Designing a minibinder for RNA polymerase subunit Rpo11

Our target is DNA-directed RNA polymerase subunit Rpo11, from the TACK group: MEVELRKLARNEVVIRLAGEDHTLGNLIAKMALRHPNVKMAAYTIEHPLNGSPVIRIITDGRKDSIVVLREVLSEARSLSLQLLKVLESRVKALKVEGSNV

We start from this minibinder of 69 residues: PSIEEMSEEEKVELKIKKLKKLIKKFDEDAELVKEYEKGSDKEKVMKKLDKVLEEILQLMKEIFEIMNN

Predicted structure:
């Protein structure tokens, strides 16, 4: 996966995701919409036939768009950690319950 | 022990430990936002953010792959 971050303005940043599927891009866009300074976030394809997925984030301009993006990424990281804790608990439970003795 | 001697559950646990360590490393990059706000070398900060975003997205992809197995 290749990522290219472009700041277009104080209130606009674009993230290109080369070689990624739609699921992750849509997740990040939905997470960005949860941020109080984000007015619009969308996942799109630059070209229908061979374009890379692009996440576009438009903010209210009260914070620099890069600061807002970092806060969105911090939330995504927090979610990932929560998912890892769930996975770890399930794996530990399987090891205890997997005995046929 | 070698990786070939590990059970599938042990392989997943090892991957989870690696991913938790990567998440903690990501916390150490929190200073990038402070550097950007100060107006430091913005191009350098943007390149670091590219790398951080790649790592986060790769981490989330690997977690989803584990959950779908």
């Amino acid at each position: 996966m290749e990522v290219e971050l472009r700041k277009l303005a104080r209130n606009e940043v674009v993230i290109r995701l080369a070689g990624e599927d739609h699921t992750l891009g849509n997740l990040i866009a939905k997470m960005a919409l949860r941020h109080p300074n984000v007015k619009m976030a969308a996942y799109t394809i630059e070209h229908p036939l061979n374009g890379s997925p692009v996440i576009r984030i438009i903010t209210d301009g009260r914070k620099d768009s890069i600061v807002v993006l970092r806060e969105v990424l911090s939330e995504a990281r927090s979610l990932s950690l929560q998912l890892l804790k769930v996975l770890e608990s399930r794996v530990k439970a399987l090891k205890v319950e997997g005995s046929n003795v | 022990p070698s990786i070939e001697e590990m059970s599938e559950e042990e392989k997943v646990e090892l991957k989870i430990k690696k991913l938790k360590k990567l998440i903690k490393k990501f916390d150490e990059d929190a200073e990038l936002v402070k550097e950007y706000e100060k107006g430091s070398d913005k191009e350098k900060v943007m390149k670091k953010l590219d790398k951080v975003l790649e790592e986060i997205l790769q981490l989330m992809k690997e977690i989803f792959e584990i959950m779908n197995n």

The site combines helices, strands and loops of the target. A helical stretch from I66 to K95 presents many aliphatic side chains among charged ones, and beside it lie strand residues V3, L5 and I15 and helical residues L24, L27 and I28. Every structure and outcome here is a prediction from computer-built interfaces, with nothing measured. Each variant makes one edit to the best design so far, which we call the reference. At first that is the starting design, which the model cannot place on the target with confidence.

1. We begin with F26Y, in the binder's first helix, and the variant is less likely to bind, by the model. The edit adds a hydroxyl to an aromatic ring. Neither version has a reliable pose, so we have no contacts to explain the difference.

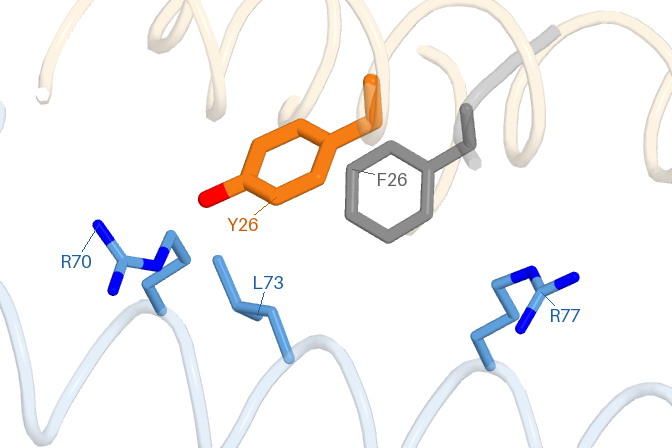
F26Y near target R70, L73 and R77, with the old side chain gray, the new one orange and target residues blue. Each close-up shows one of several predicted models, with close polar atoms joined by dashes; a bond that most other predictions lack is treated as absent in the text.

2. E13W, also in the first helix, lowers the predicted chance of binding. A charged side chain gives way to a large aromatic one, but the binder's placement remains uncertain, and so does the cause.

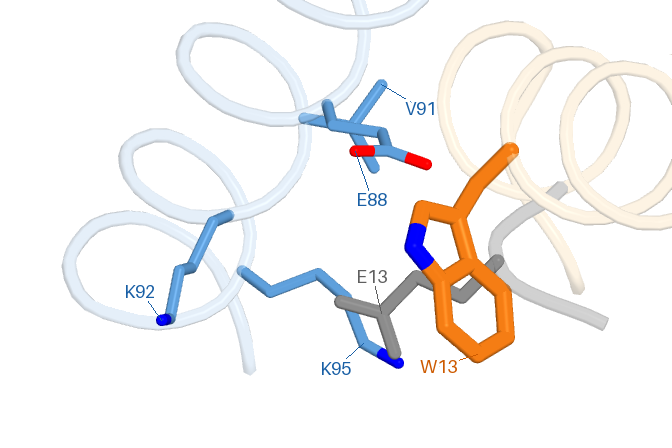
E13W with target E88, V91, K92 and K95.

3. With L53K, in the second helix, the modelled interface deteriorates. Trading a hydrophobic side chain for a charged one could cost packing, though without a dependable pose that is only a guess.

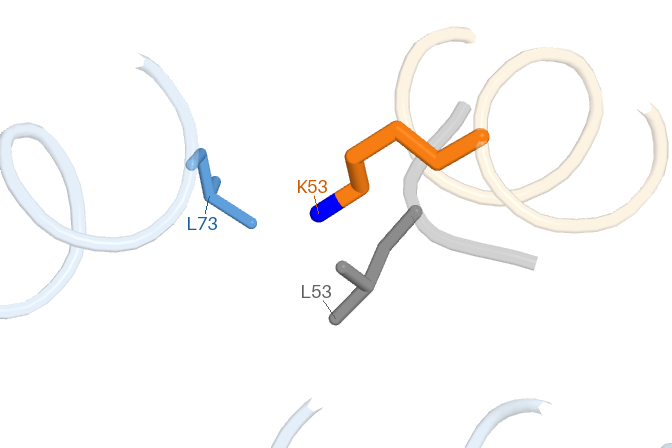
L53K beside target L73, with the old binder laid onto the new pose.

4. M46A, in the same helix, makes binding less likely, by the model. Alanine removes most of a flexible, nonpolar side chain. Again there is no trustworthy complex to interpret, and the starting design remains the reference.

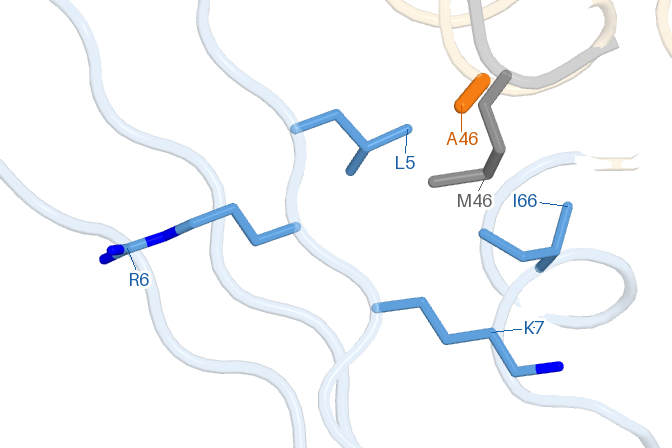
M46A with target L5, R6, K7 and I66.

5. Next is I16V, in the first helix, and the modelled interface improves greatly. The binder now has a credible pose, with V16 resting against target L84, L87 and E88. Valine keeps isoleucine's branched, hydrophobic character with one carbon fewer, which may let the binder helix sit closer to the target helix. We carry V16 forward in the new reference.

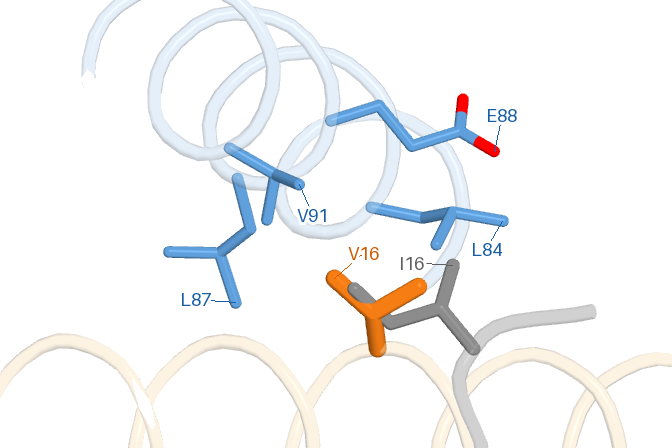
I16V with target L84, L87, E88 and V91.

6. L57E, in the second helix, leaves the variant far less likely to bind, by the model. In the reference, binder L57 nestles among target M1, L24 and I28; with glutamate, the pose is no longer reliable. The likely reason is the cost of taking a charge out of water and into a nonpolar patch.

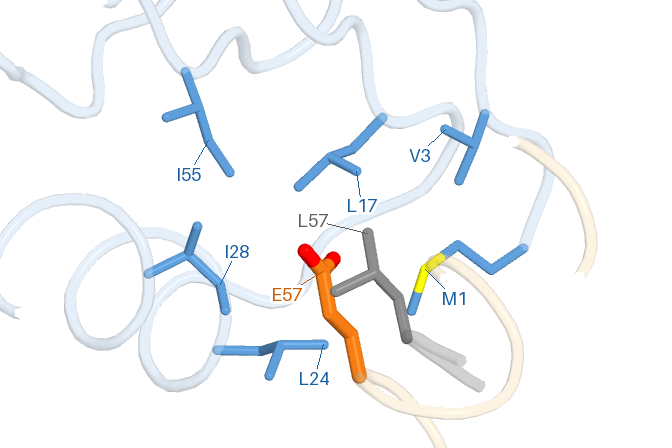
L57E laid onto the reference pose, with target M1, V3, L17, L24, I28 and I55.

7. With F26M, in the first helix, the modelled interface deteriorates sharply. The binder's phenylalanine lies against target L73, A76 and R77, whereas methionine loses L73. New contacts from binder I23 to target R77 and binder L53 to target L5 do not compensate. A broad ring seems to cover this surface better than a thin chain, although the earlier tyrosine, tried on the starting design, warns that not every ring will do.

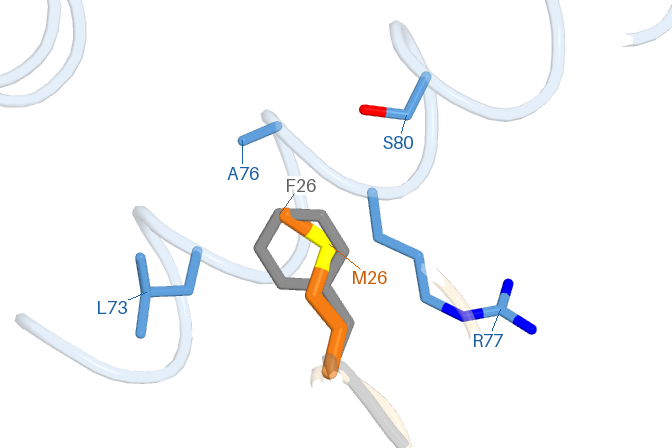
F26M with target L73, A76, R77 and S80.

8. E9F, early in the first helix, greatly reduces the predicted likelihood of binding. Binder E9 leans on target L94, so a hydrophobic replacement might seem a natural partner, yet the variant cannot be placed with confidence. That contact does not explain the loss.

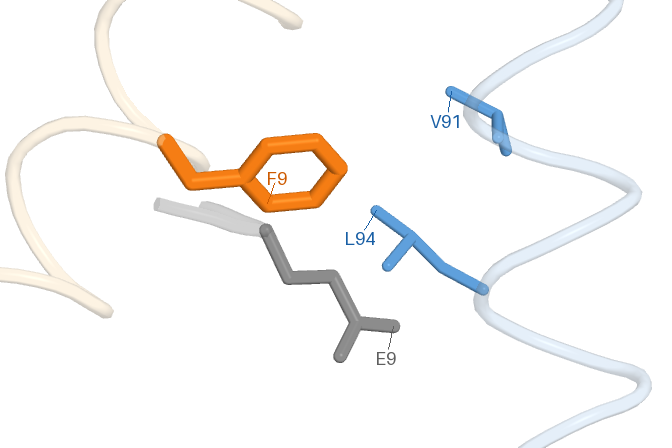
E9F laid onto the reference pose, with target V91 and L94.

9. E37R reverses a charge at the other end of that helix, and the modelled interface deteriorates badly. Binder E37 touches target V67, while the arginine variant has no dependable pose. No salt bridge to the target is seen at E37, so the cause remains open.

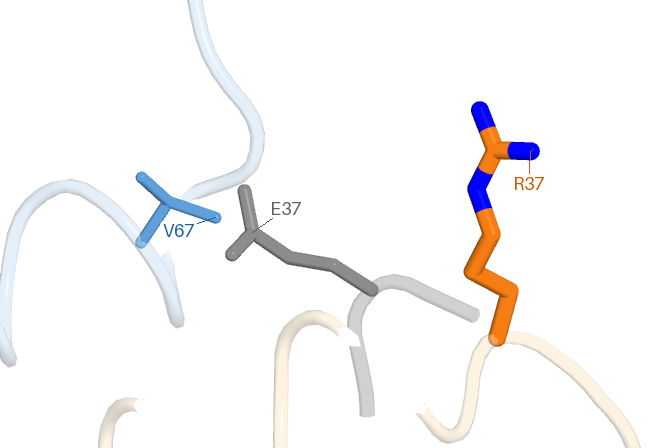
E37R laid onto the reference pose, beside target V67.

10. With L19K, midway along the first helix, binding is much less likely, by the model. Binder L19 fits against target S80, L83 and L84, and lysine leaves the placement uncertain. Its charged tip is presumably a poor match for this leucine-rich face.

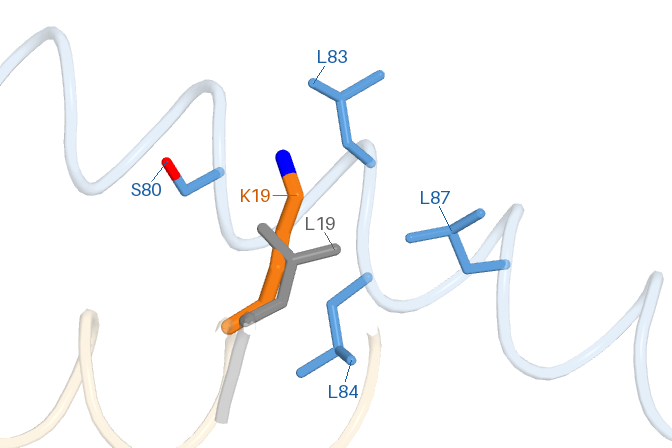
L19K with target S80, L83, L84 and L87.

11. M46W, in the second helix, makes the modelled interface deteriorate markedly. Tryptophan keeps methionine's contacts with target L5 and I66 and adds K7, but the binder shifts. Binder E9 trades target L94 for E88, binder V12 trades target L87 and R90 for L84, and binder E13 also meets L84. The bulky ring appears to gain a local contact at the expense of the fit far away.

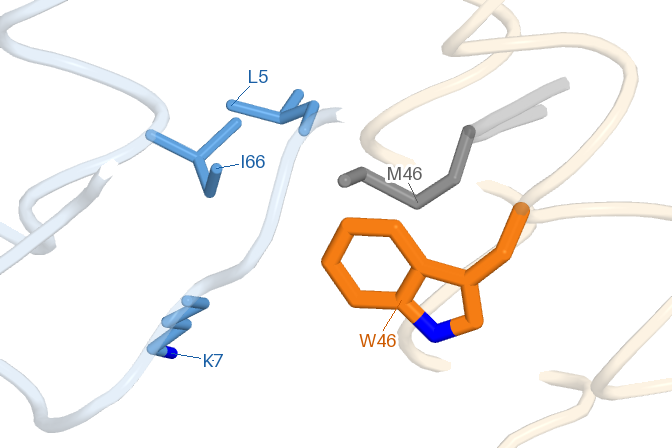
M46W with target L5, K7 and I66.

12. F64L, late in the second helix, gives a variant far less likely to bind, by the model. The binder's ring covers target L24 and L27, and with leucine no convincing pose emerges. Both residues are hydrophobic, which suggests that size and shape matter here.

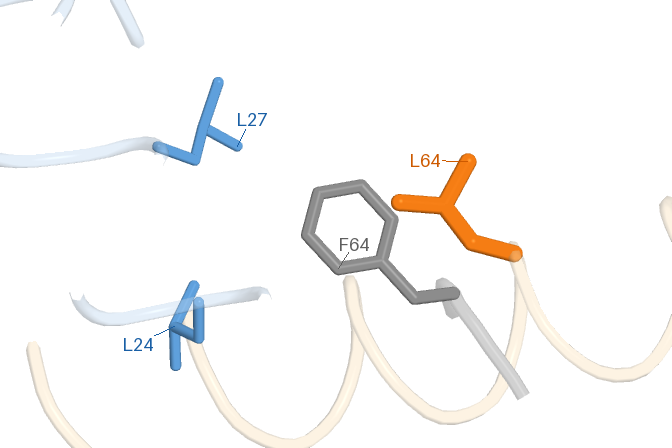
F64L laid onto the reference pose, with target L24 and L27.

13. Near the binder's C-terminus comes M67Y, and the modelled interface deteriorates severely. Binder M67 only grazes target L83, yet tyrosine throws the whole placement into doubt. A rigid ring may be hard to accommodate, but so faint a contact cannot tell us.

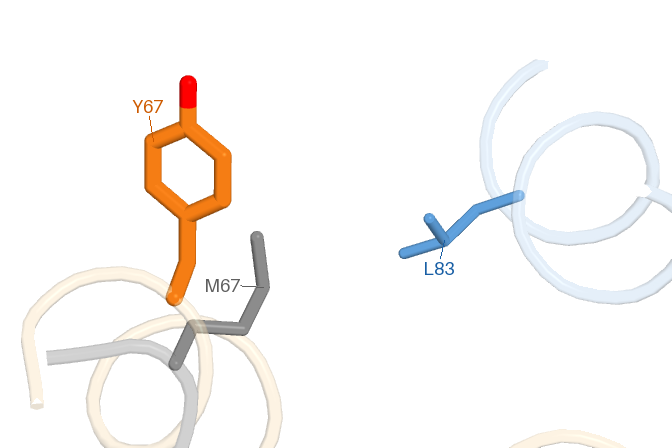
M67Y laid onto the reference pose, beside target L83.

14. D50E, in the second helix, makes predicted binding much less likely. Both acids sit against target E4 and L5 and hydrogen-bond to the L5 backbone, so the local contacts offer no explanation. Elsewhere, binder I23, M46 and I63 gain target R77, R6 and L84, respectively, while binder V12, E13 and K15 lose target R90, V91 and L87. Perhaps keeping the hydrogen bond with a longer side chain loosens the start of the first helix from the target.

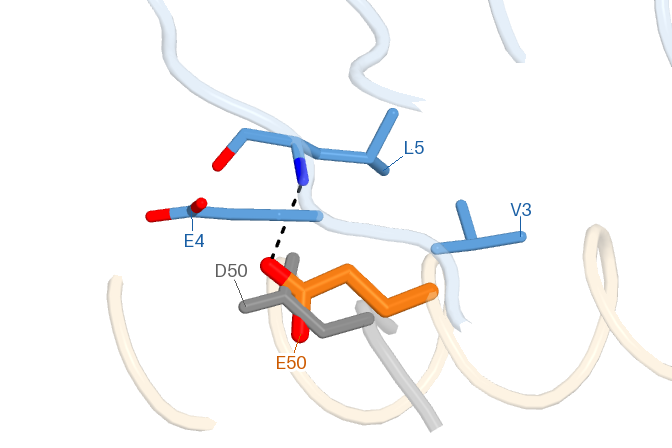
D50E with target V3, E4 and L5.

15. With D27N, in the first helix, the modelled interface deteriorates greatly. Binder D27 forms a salt bridge with target R77. Asparagine has a similar size but no charge, and the variant lacks a reliable pose, so the charge pair probably helps to position the binder.

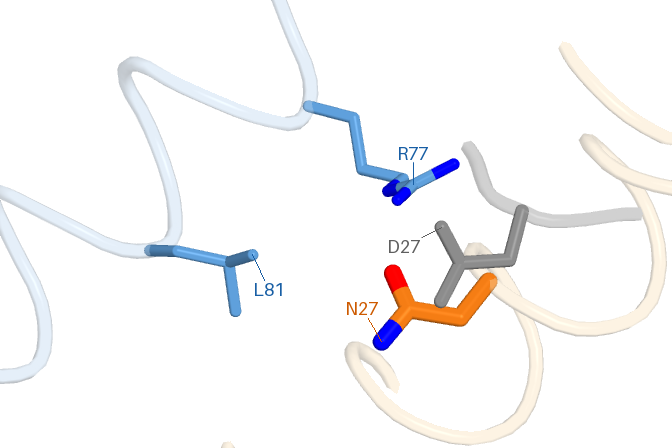
D27N with target R77 and L81.

16. L53D, in the second helix, is far less likely to bind, by the model. Leucine packs among target V3, I15 and L73, whereas aspartate merely brushes L5 and L73. Binder E9, V12 and E13 also lose target L94, R90 and V91, respectively. Together with the earlier lysine, this suggests that a charge of either sign is unsuited to this nonpolar spot.

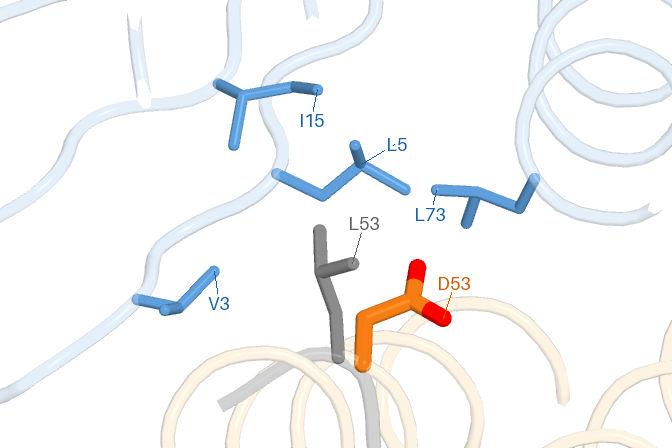
L53D with target V3, L5, I15 and L73.

17. D29H, in the first helix, is far more likely to bind, by the model. Aspartate hardly reaches target R70 and L73, while histidine lies against both. Binder A30 also gains target R70, and binder V33 gains target I66 and V67. The ring plausibly offers a better surface for leucine and the arginine's carbon chain, letting this stretch of helix settle in. H29 joins V16 in the reference.

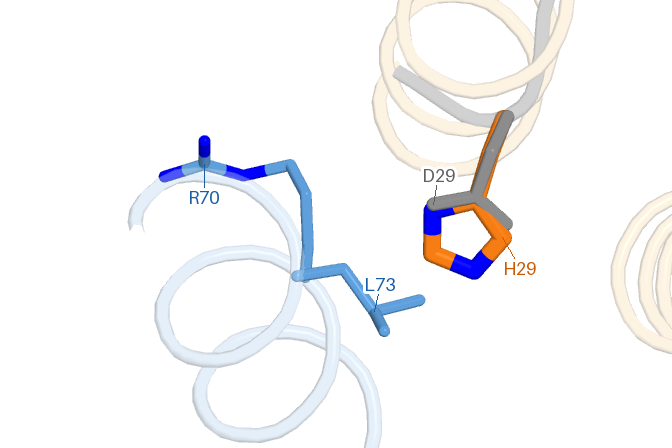
D29H with target R70 and L73.

18. With Y36F, late in the first helix, the modelled interface holds about level. Tyrosine hydrogen-bonds to target K7 and D64 and rests on D64 and I66; phenylalanine gives up those bonds but packs against K7, D64 and I66. The hydroxyl therefore seems to add little overall. The reference keeps Y36.

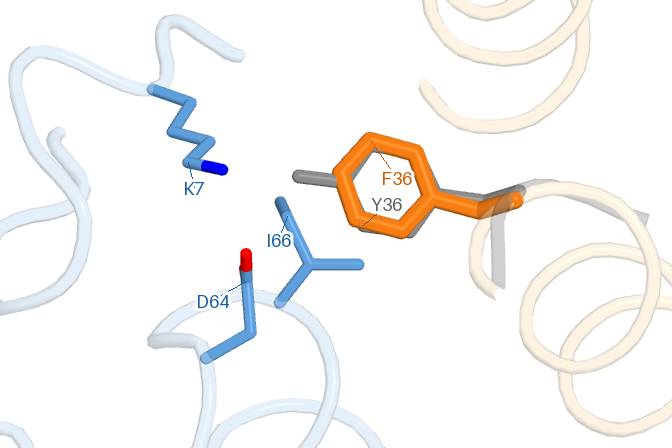
Y36F with target K7, D64 and I66.

The best design carries I16V and D29H and, by the model, has a confident interface and is far more likely to bind than the start: PSIEEMSEEEKVELKVKKLKKLIKKFDEHAELVKEYEKGSDKEKVMKKLDKVLEEILQLMKEIFEIMNN

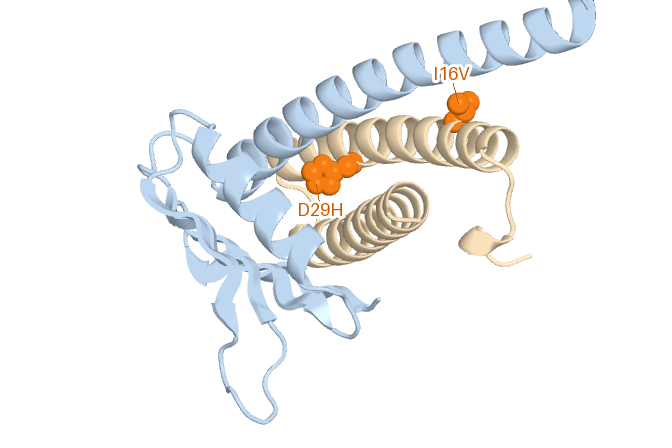
The final complex, with the target pale blue, the binder pale orange, and binder V16 and H29 as orange spheres.

So what does this target want? Along the binder's first helix, the predictions favor a compact valine at 16 and a leucine at 19 against the target's leucines, phenylalanine at 26 and histidine at 29 around target L73, and a negative charge at 27 for target R77. At binder position 36, either tyrosine or phenylalanine serves. Along the second helix, they favor hydrophobic L53 and L57, an aromatic ring at 64, a mid-sized methionine at 46, and a short aspartate at 50 bonded to the target's strand backbone.

The predictions argue against charges at binder positions 19, 53 and 57, against the aromatic replacements tried at 9, 13, 46 and 67, and against reversing the charge at 37. Throughout, they favor a close match in size as well as chemistry, since a single carbon at position 16 or 50 makes a large predicted difference.